The target is NifW, the nitrogenase-stabilizing/protective protein of Gammaproteobacteria.

Target sequence: MEQALDYFEIGYESKFINEHRSQIVKRFNGNLILAKPDDWFAARRTLKNAYCKVQRSQFTKETRQACRGCTTCQRC

Starting nanobody, numbered sequentially along the chain: QVQLQESGGGLVQAGGSLRLSCAASRSLGLPLRWNWYRQPPGMQRELVATITLSGRTDYADSVKGRFTISRDRARNTVYLQMNSLKPEDTGVYYCNAFILILLGGDIYDYWGQGTQVTVSS

Backbone model:
Amino acid sequence: MEQALDYFEIGYESKFINEHRSQIVKRFNGNLILAKPDDWFAARRTLKNAYCKVQRSQFTKETRQACRGCTTCQRC
Amino acid sequence: QVQLQESGGGLVQAGGSLRLSCAASRSLGLPLRWNWYRQPPGMQRELVATITLSGRTDYADSVKGRFTISRDRARNTVYLQMNSLKPEDTGVYYCNAFILILLGGDIYDYWGQGTQVTVSS
Repeated sequence: MEQALDYFEIGYESKFINEHRSQIVKRFNGNLILAKPDDWFAARRTLKNAYCKVQRSQFTKETRQACRGCTTCQRC
Repeated sequence: QVQLQESGGGLVQAGGSLRLSCAASRSLGLPLRWNWYRQPPGMQRELVATITLSGRTDYADSVKGRFTISRDRARNTVYLQMNSLKPEDTGVYYCNAFILILLGGDIYDYWGQGTQVTVSS
């Protein structure tokens, strides 16, 4: 997983990866099957969206609302 | 299990052409990069050509203008078109791929068994 995130230049925190590895991998697989990316940018977007979806799922309802205007998944 | 299988090698006279193929046995992931290497007799294995997921290509200086790497995404197959072959192109040609495997979300390095190319003068 980390090798894929590094290859696609996706920022991540090691503690978050270790805590949520199975959830992130499950979303990686699902998103890749659905999107079937055919270039580096499409593949990067597909994997980043899966990673950010897991991050957002860990926030409380109030925290998610505060992040509505966030430009990066890391601030959510 | 992903297995790479090369074909298209053989004996050809100098100035001739060959087309090598490399097919993955099944589509279990996302191929991020395909490479062709060669190992001339008595020498170390050397990189010949690369094609990335985005379709960017790169070549060793010794083959630029003569060799072309291409791929068929639908068949999980990569090709090496070799034109204007020289005796110094003789060697075992290996297919190599870096594949993101869905089960672990990890990148694995796969190699074919190699195909012999012999260019006679």

Every structure and binding effect here is a model's prediction, and none is an experimental result.

We begin with Gly105Ile, in the nanobody's CDR3, which is predicted to be advantageous. The starting design has no reliable docking pose. With isoleucine a pose emerges: the new side chain rests against the target's helical residues Val25 and Phe28, and its backbone hydrogen-bonds to the backbone of target Met1. Glycine has no side chain to bury, so isoleucine probably supplies a hydrophobic anchor. This candidate becomes the template, the design on which we build.

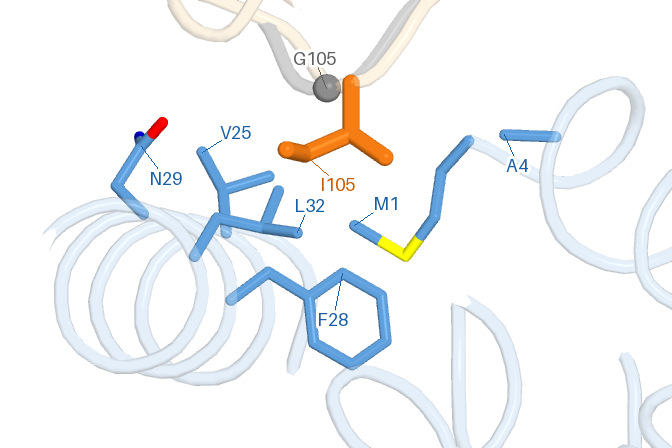
Gly105Ile near target Met1, Val25 and Phe28, with the old side chain in gray, the new one in orange and target residues in blue. Here and below, any dashes link polar atoms that lie close in one sampled model; only those that persist from model to model count as bonds in the text.

Leu100Ile, also in CDR3, underperforms the template in silico. The leucine only grazes target Ala4, Phe8 and Leu32, yet with its isomer the model cannot settle on a pose. Isoleucine branches closer to the backbone, which suggests that shape matters here as well as hydrophobicity. We keep leucine.

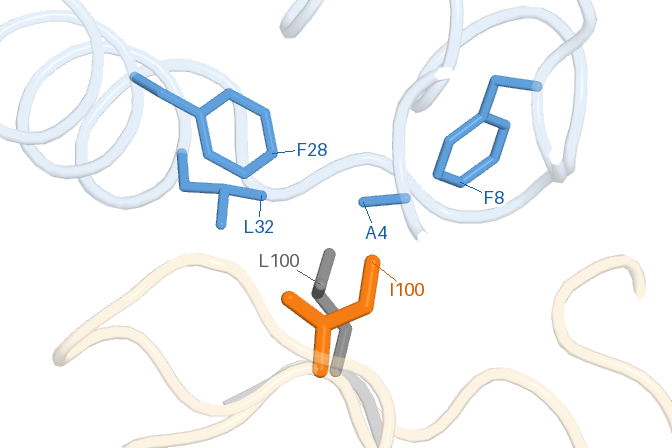
Leu100Ile with target Ala4, Phe8, Phe28 and Leu32.

Ile107Arg is expected to hurt badly. In the template, this CDR3 isoleucine lies against target Ala4 and Tyr7, and its backbone hydrogen-bonds to Gln3. With arginine there is no dependable pose. A long, charged side chain is probably a poor match for that largely nonpolar face of the helix, and the mutation is dropped.

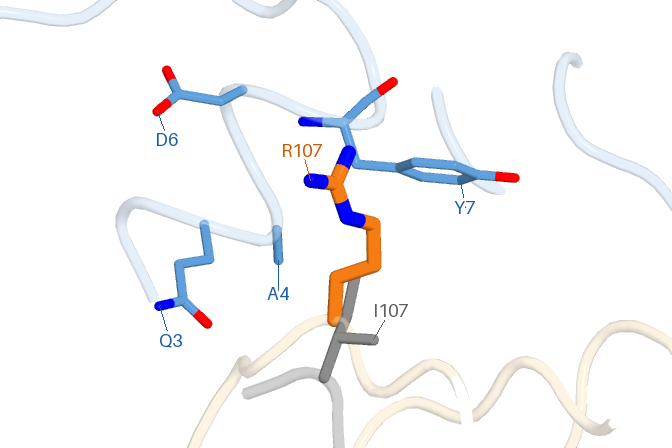
Ile107Arg with target Gln3, Ala4, Asp6 and Tyr7.

The pair Ile105Thr/Ile107Glu is predicted to be damaging and is set aside. These isoleucines cover two patches of the target, Val25 with Phe28 and Ala4 with Tyr7, and with both replaced the pose becomes uncertain. Burying polar groups on such surfaces is usually costly, though we cannot divide the blame between the two mutations.

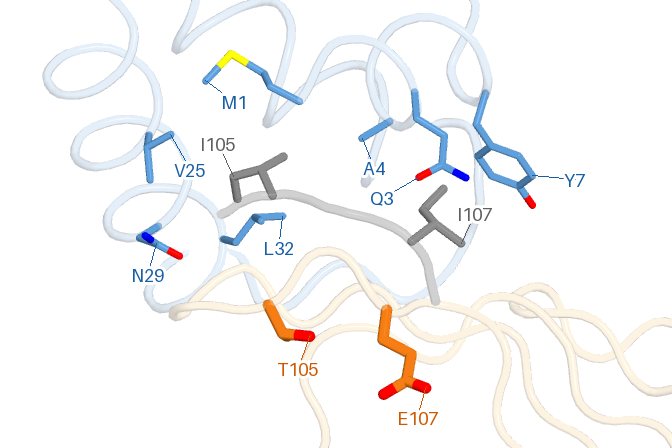
Ile105Thr/Ile107Glu laid onto the template's pose, near target Met1, Ala4, Tyr7 and Val25.

Moving to CDR1, Leu30Ser underperforms by a wide margin in silico. The leucine merely brushes target Pro37 and Ala43, but the serine candidate has no convincing pose. Such light contacts do not explain so large an effect, and the leucine may also support the nanobody's own loops. It stays.

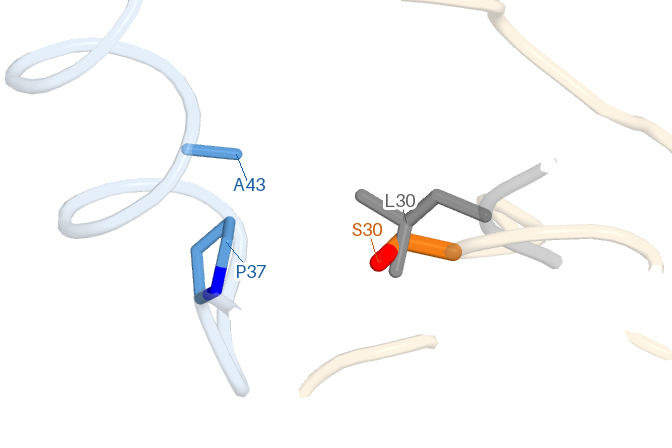
Leu30Ser laid onto the template's pose, beside target Pro37 and Ala43.

Ile107Val is expected to hurt. Valine keeps isoleucine's branching and nonpolar character but is one carbon smaller, and the model no longer places the nanobody reliably. The shorter side chain may not reach far enough across target Ala4 and Tyr7, so the template is unchanged.

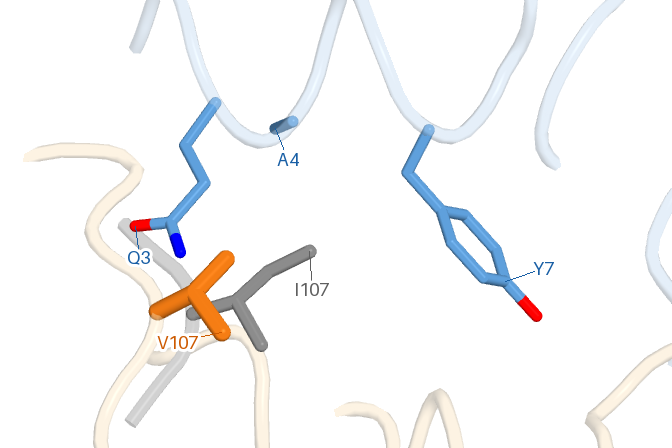
Ile107Val with target Gln3, Ala4 and Tyr7.

At the same position, Ile107Leu outperforms the template in silico. Leucine still lies against target Ala4 and Tyr7, although the backbone hydrogen bond to Gln3 disappears. Nearby, binder Phe98 now packs against target Tyr7, and binder Leu100 against target Phe8. Moving the branch one carbon outward seems to let CDR3 sit more snugly along this helix, which may outweigh the lost bond. This is our new template.

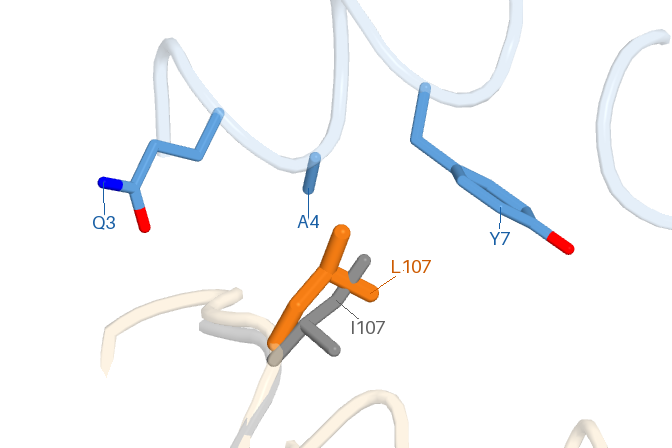
Ile107Leu with target Gln3, Ala4 and Tyr7.

Phe98Pro is predicted to be severely damaging. It removes the aromatic ring that meets target Tyr7, and no trustworthy pose remains. Proline also restricts the backbone and lacks an amide hydrogen, so it could distort the base of CDR3. Either effect might be responsible, and we retain phenylalanine.

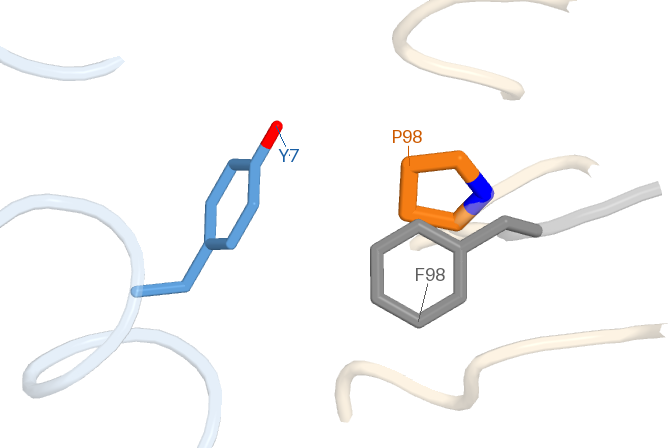
Phe98Pro beside target Tyr7.

With Leu100Tyr, the candidate falls far short of the template in silico. Leucine at this position sits against target Phe8, whereas tyrosine leaves the docking unresolved. Its rigid ring and polar hydroxyl may be hard to fit into a hydrophobic space that does not accept even isoleucine. Leucine remains.

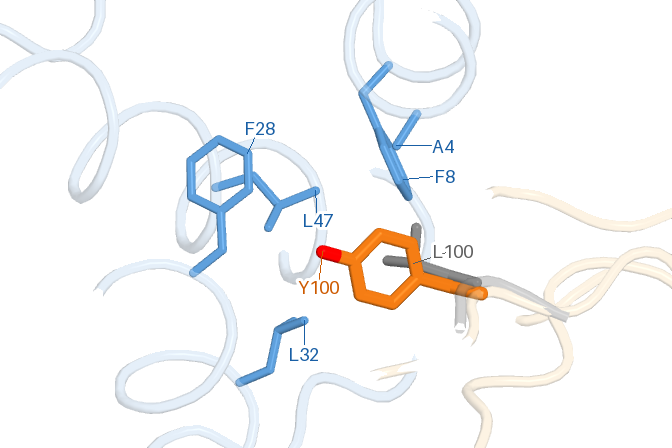
Leu100Tyr among target Ala4, Phe8, Phe28, Leu32 and Leu47.

In CDR2, Ser54Ile is expected to hurt considerably. The serine lies against Asp39 in an acidic loop of the target, and with isoleucine the model loses track of the pose. A bulky nonpolar group could crowd that loop and shield its carboxylates from water. We do not carry it forward.

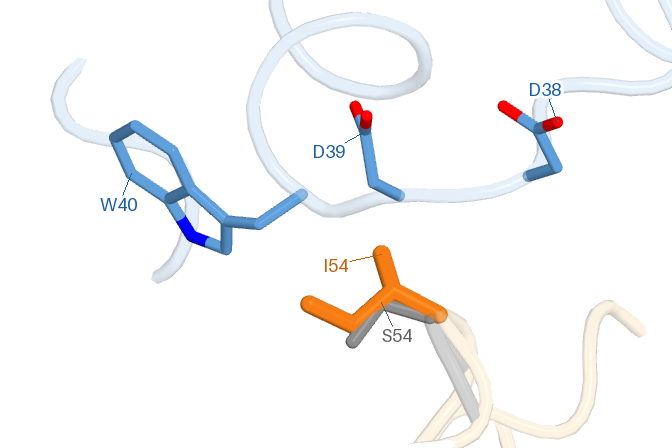
Ser54Ile laid onto the template's pose, near target Asp38, Asp39 and Trp40.

Ile105Leu underperforms in silico. Leucine preserves the backbone hydrogen bond to target Met1 and the packing on Val25 and Phe28, and it adds packing on Met1. Binder Gly104 gains a backbone bond to Met1, and binder Leu100 and Leu102 come to rest on target Phe28, but Leu100 gives up its packing on Phe8. That loss may matter, although the contacts alone do not settle why the trade is unfavorable. We keep isoleucine.

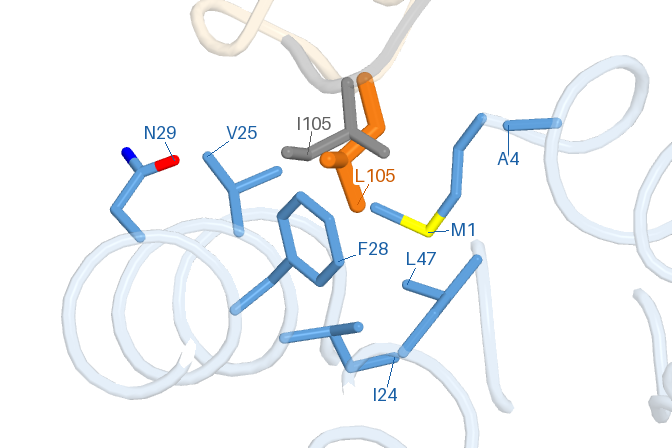
Ile105Leu with target Met1, Ile24, Val25 and Phe28.

Next is Leu107Phe, which is predicted to be highly damaging. Leucine's packing on target Ala4 and Tyr7 gives way to an uncertain pose, and the mutation is discarded. Taken with the valine, isoleucine and arginine results, this suggests a site that wants a medium-sized aliphatic group, preferably branched away from the backbone.

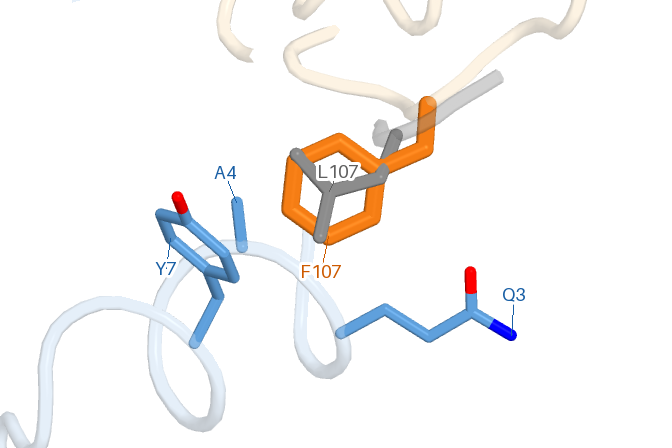
Leu107Phe with target Gln3, Ala4 and Tyr7.

Ile105Phe is expected to hurt. The ring keeps the contacts with target Val25 and Phe28 and extends to Met1, Ala4 and Leu47, while the backbone bond to Met1 survives. However, neighboring binder Asp106 loses its own hydrogen bond to the Met1 backbone. The site apparently admits several hydrophobic side chains, but leucine and phenylalanine each disturb another contact, so touching more of the target need not help. Isoleucine stays.

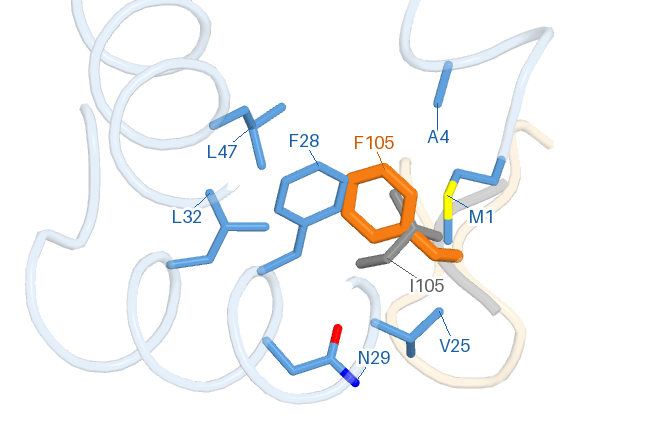
Ile105Phe with target Met1, Ala4, Val25, Phe28 and Leu47.

Leu32Ile/Ser54Leu underperforms heavily in silico and is not kept. In the template, the nanobody's Leu32, in CDR1, lies against target Tyr7 and Phe8, and its Ser54 against target Asp39. The double mutant has no well-defined pose. Leucine at 54 may repeat the trouble seen with isoleucine there, but the mutation at 32 could contribute too.

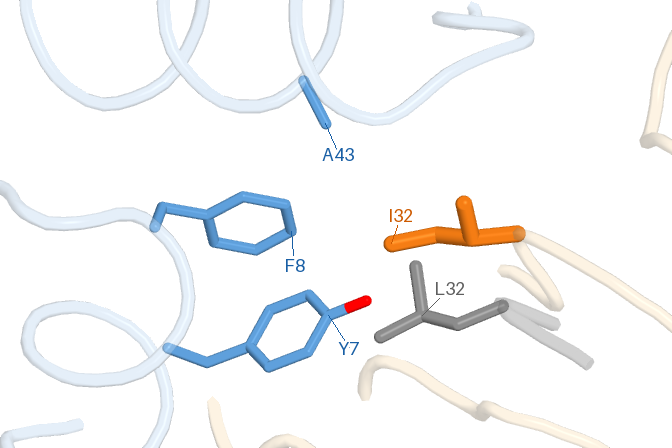
Leu32Ile in the nanobody, beside target Tyr7, Phe8 and Ala43.

For Leu30Asn/Gly104Pro, the predicted damage is large. Binder Leu30 makes only glancing contact with target Leu32, Pro37 and Ala43, as does binder Gly104 with target Met1 and Val25, yet the candidate cannot be docked with confidence. Asparagine echoes the earlier polar replacement at 30, while proline could constrain the backbone next to the Ile105 anchor. We cannot separate the two, and adopt neither.

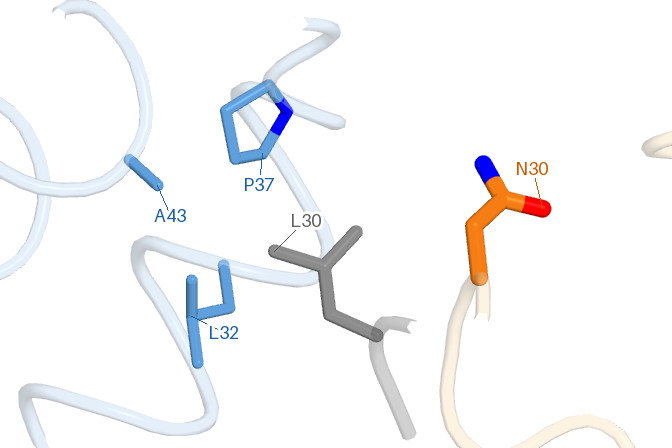
Leu30Asn laid onto the template's pose, near target Leu32, Pro37 and Ala43.

Leu100Phe is expected to hurt a great deal. As with tyrosine, leucine's contact with target Phe8 is replaced by an unresolved pose. Since phenylalanine has no hydroxyl, polarity alone is unlikely to explain the tyrosine result. Both rings, like isoleucine, probably have an unsuitable shape for this space, and we stay with leucine.

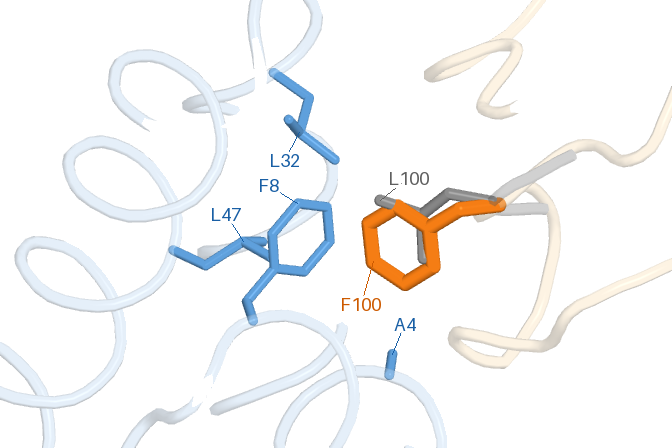
Leu100Phe among target Ala4, Phe8, Leu32 and Leu47.

The combination Ser54Gly/Gly104Thr is predicted to be advantageous. Where serine pressed against target Asp39, glycine only skims Asp38 and Asp39. Threonine at 104, like the glycine before it, touches target Met1 and Val25 lightly. The gains lie elsewhere: binder Leu100 adds packing on target Phe28, and binder Ile105 on target Met1 and Ile24. More room at the acidic loop or a less flexible CDR3 might let the nanobody seat more closely, but neither mutation is tested alone. Both enter the template.

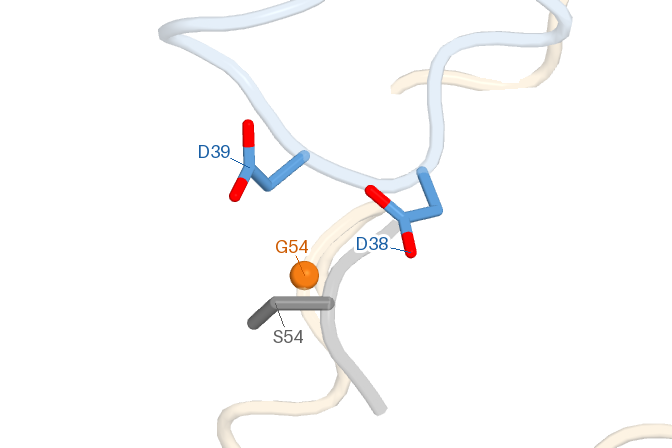
Ser54Gly beside target Asp38 and Asp39.

Leu100Ser/Leu103Val strongly underperforms in silico. Binder Leu100 now spans target Phe8 and Phe28, whereas binder Leu103 hardly reaches target Val25. With both changed, the pose is no longer reliable. Serine's inability to cover two aromatic rings is the likelier cause, given how sensitive position 100 has been, though valine may play a part. The template stands.

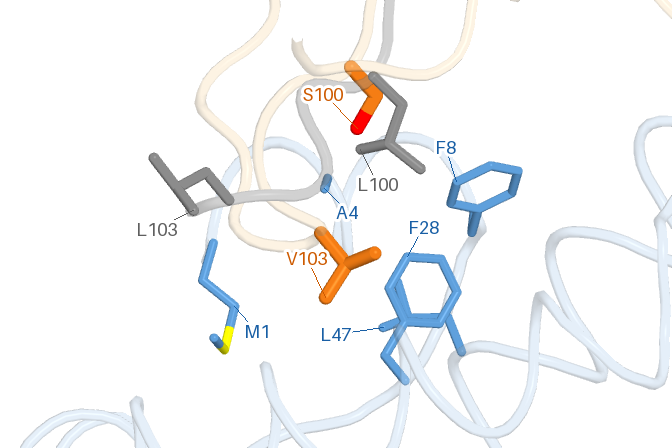
Leu100Ser/Leu103Val laid onto the template's pose, with target Ala4, Phe8, Phe28 and Leu47.

Leu103Asp/Tyr108Gly is expected to help. Aspartate at 103 grazes target Val25 just as leucine did, and neither tyrosine nor glycine at 108 makes a lasting contact with the target, so the contacts do not explain the gain. Shedding exposed hydrophobic surface or changing how CDR3 bends are possibilities, and the credit belongs to the pair. Both mutations are carried forward.

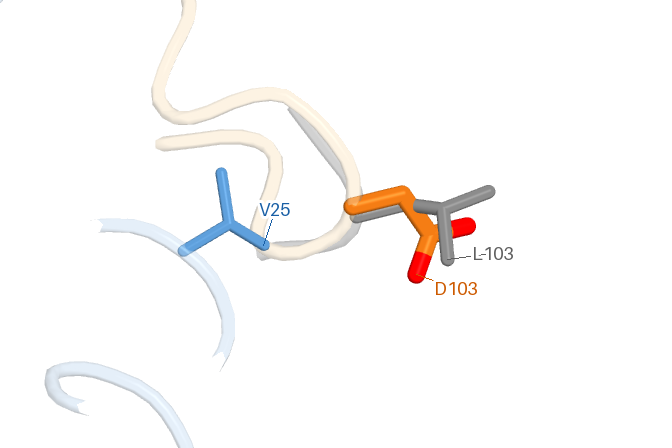
Leu103Asp beside target Val25.

That candidate is the best overall, carrying Ser54Gly/Leu103Asp/Gly104Thr/Gly105Ile/Ile107Leu/Tyr108Gly. It outperforms the starting nanobody by a wide margin in silico, although confidence in its predicted interface is only moderate.

Final nanobody sequence: QVQLQESGGGLVQAGGSLRLSCAASRSLGLPLRWNWYRQPPGMQRELVATITLGGRTDYADSVKGRFTISRDRARNTVYLQMNSLKPEDTGVYYCNAFILILDTIDLGDYWGQGTQVTVSS

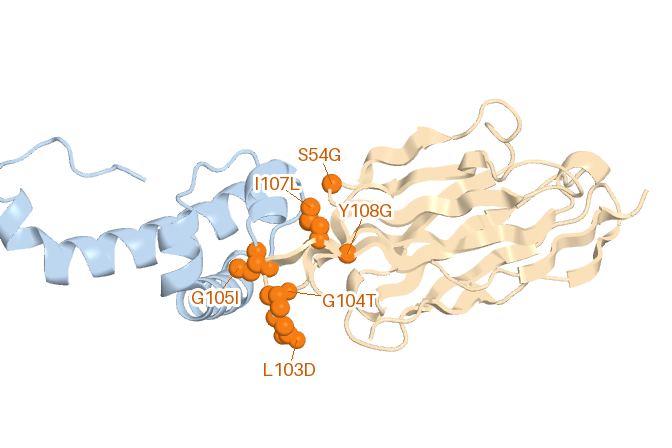
The whole final complex, with the target in pale blue, the binder in pale orange and the side chains that differ from the start as orange spheres.

So what does NifW want from a binder? The predictions favor closely fitted hydrophobic side chains, mostly from CDR3, laid across its helices. Isoleucine is preferred at binder position 105, where it meets target Met1, Ile24, Val25, Phe28 and Leu47. Leucine is preferred at 100, against target Phe8 and Phe28, and at 107, against target Gln3, Ala4 and Tyr7. Binder Phe98 adds packing on target Tyr7, binder Leu32 on target Tyr7 and Phe8, and binder Leu102 on target Phe28 and Leu32. The hydrogen bonds all involve backbone: binder Ile105 and Asp106 bond to the main chain of target Met1, and the main chain of binder Leu102 bonds to target Asn29.

At the target's acidic loop, binder Leu53 lies against Asp38 and Asp39 and framework Arg73 against Asp38, though neither is varied here. Beside them, the predictions favor a small residue at binder position 54. They also favor keeping binder Leu30 despite its slight contacts, while the lightly engaged positions 103 and 104 can take polar residues, at least in the combinations tried.

The things to avoid, by these predictions, are aromatic rings at 100, 105 and 107, branching next to the backbone at 100 and 107, arginine at 107, serine at 30, proline at 98 and hydrophobic bulk at 54. At the central positions even leucine and isoleucine are not interchangeable, so the models favor matching the shape of each patch over simply adding hydrophobic surface.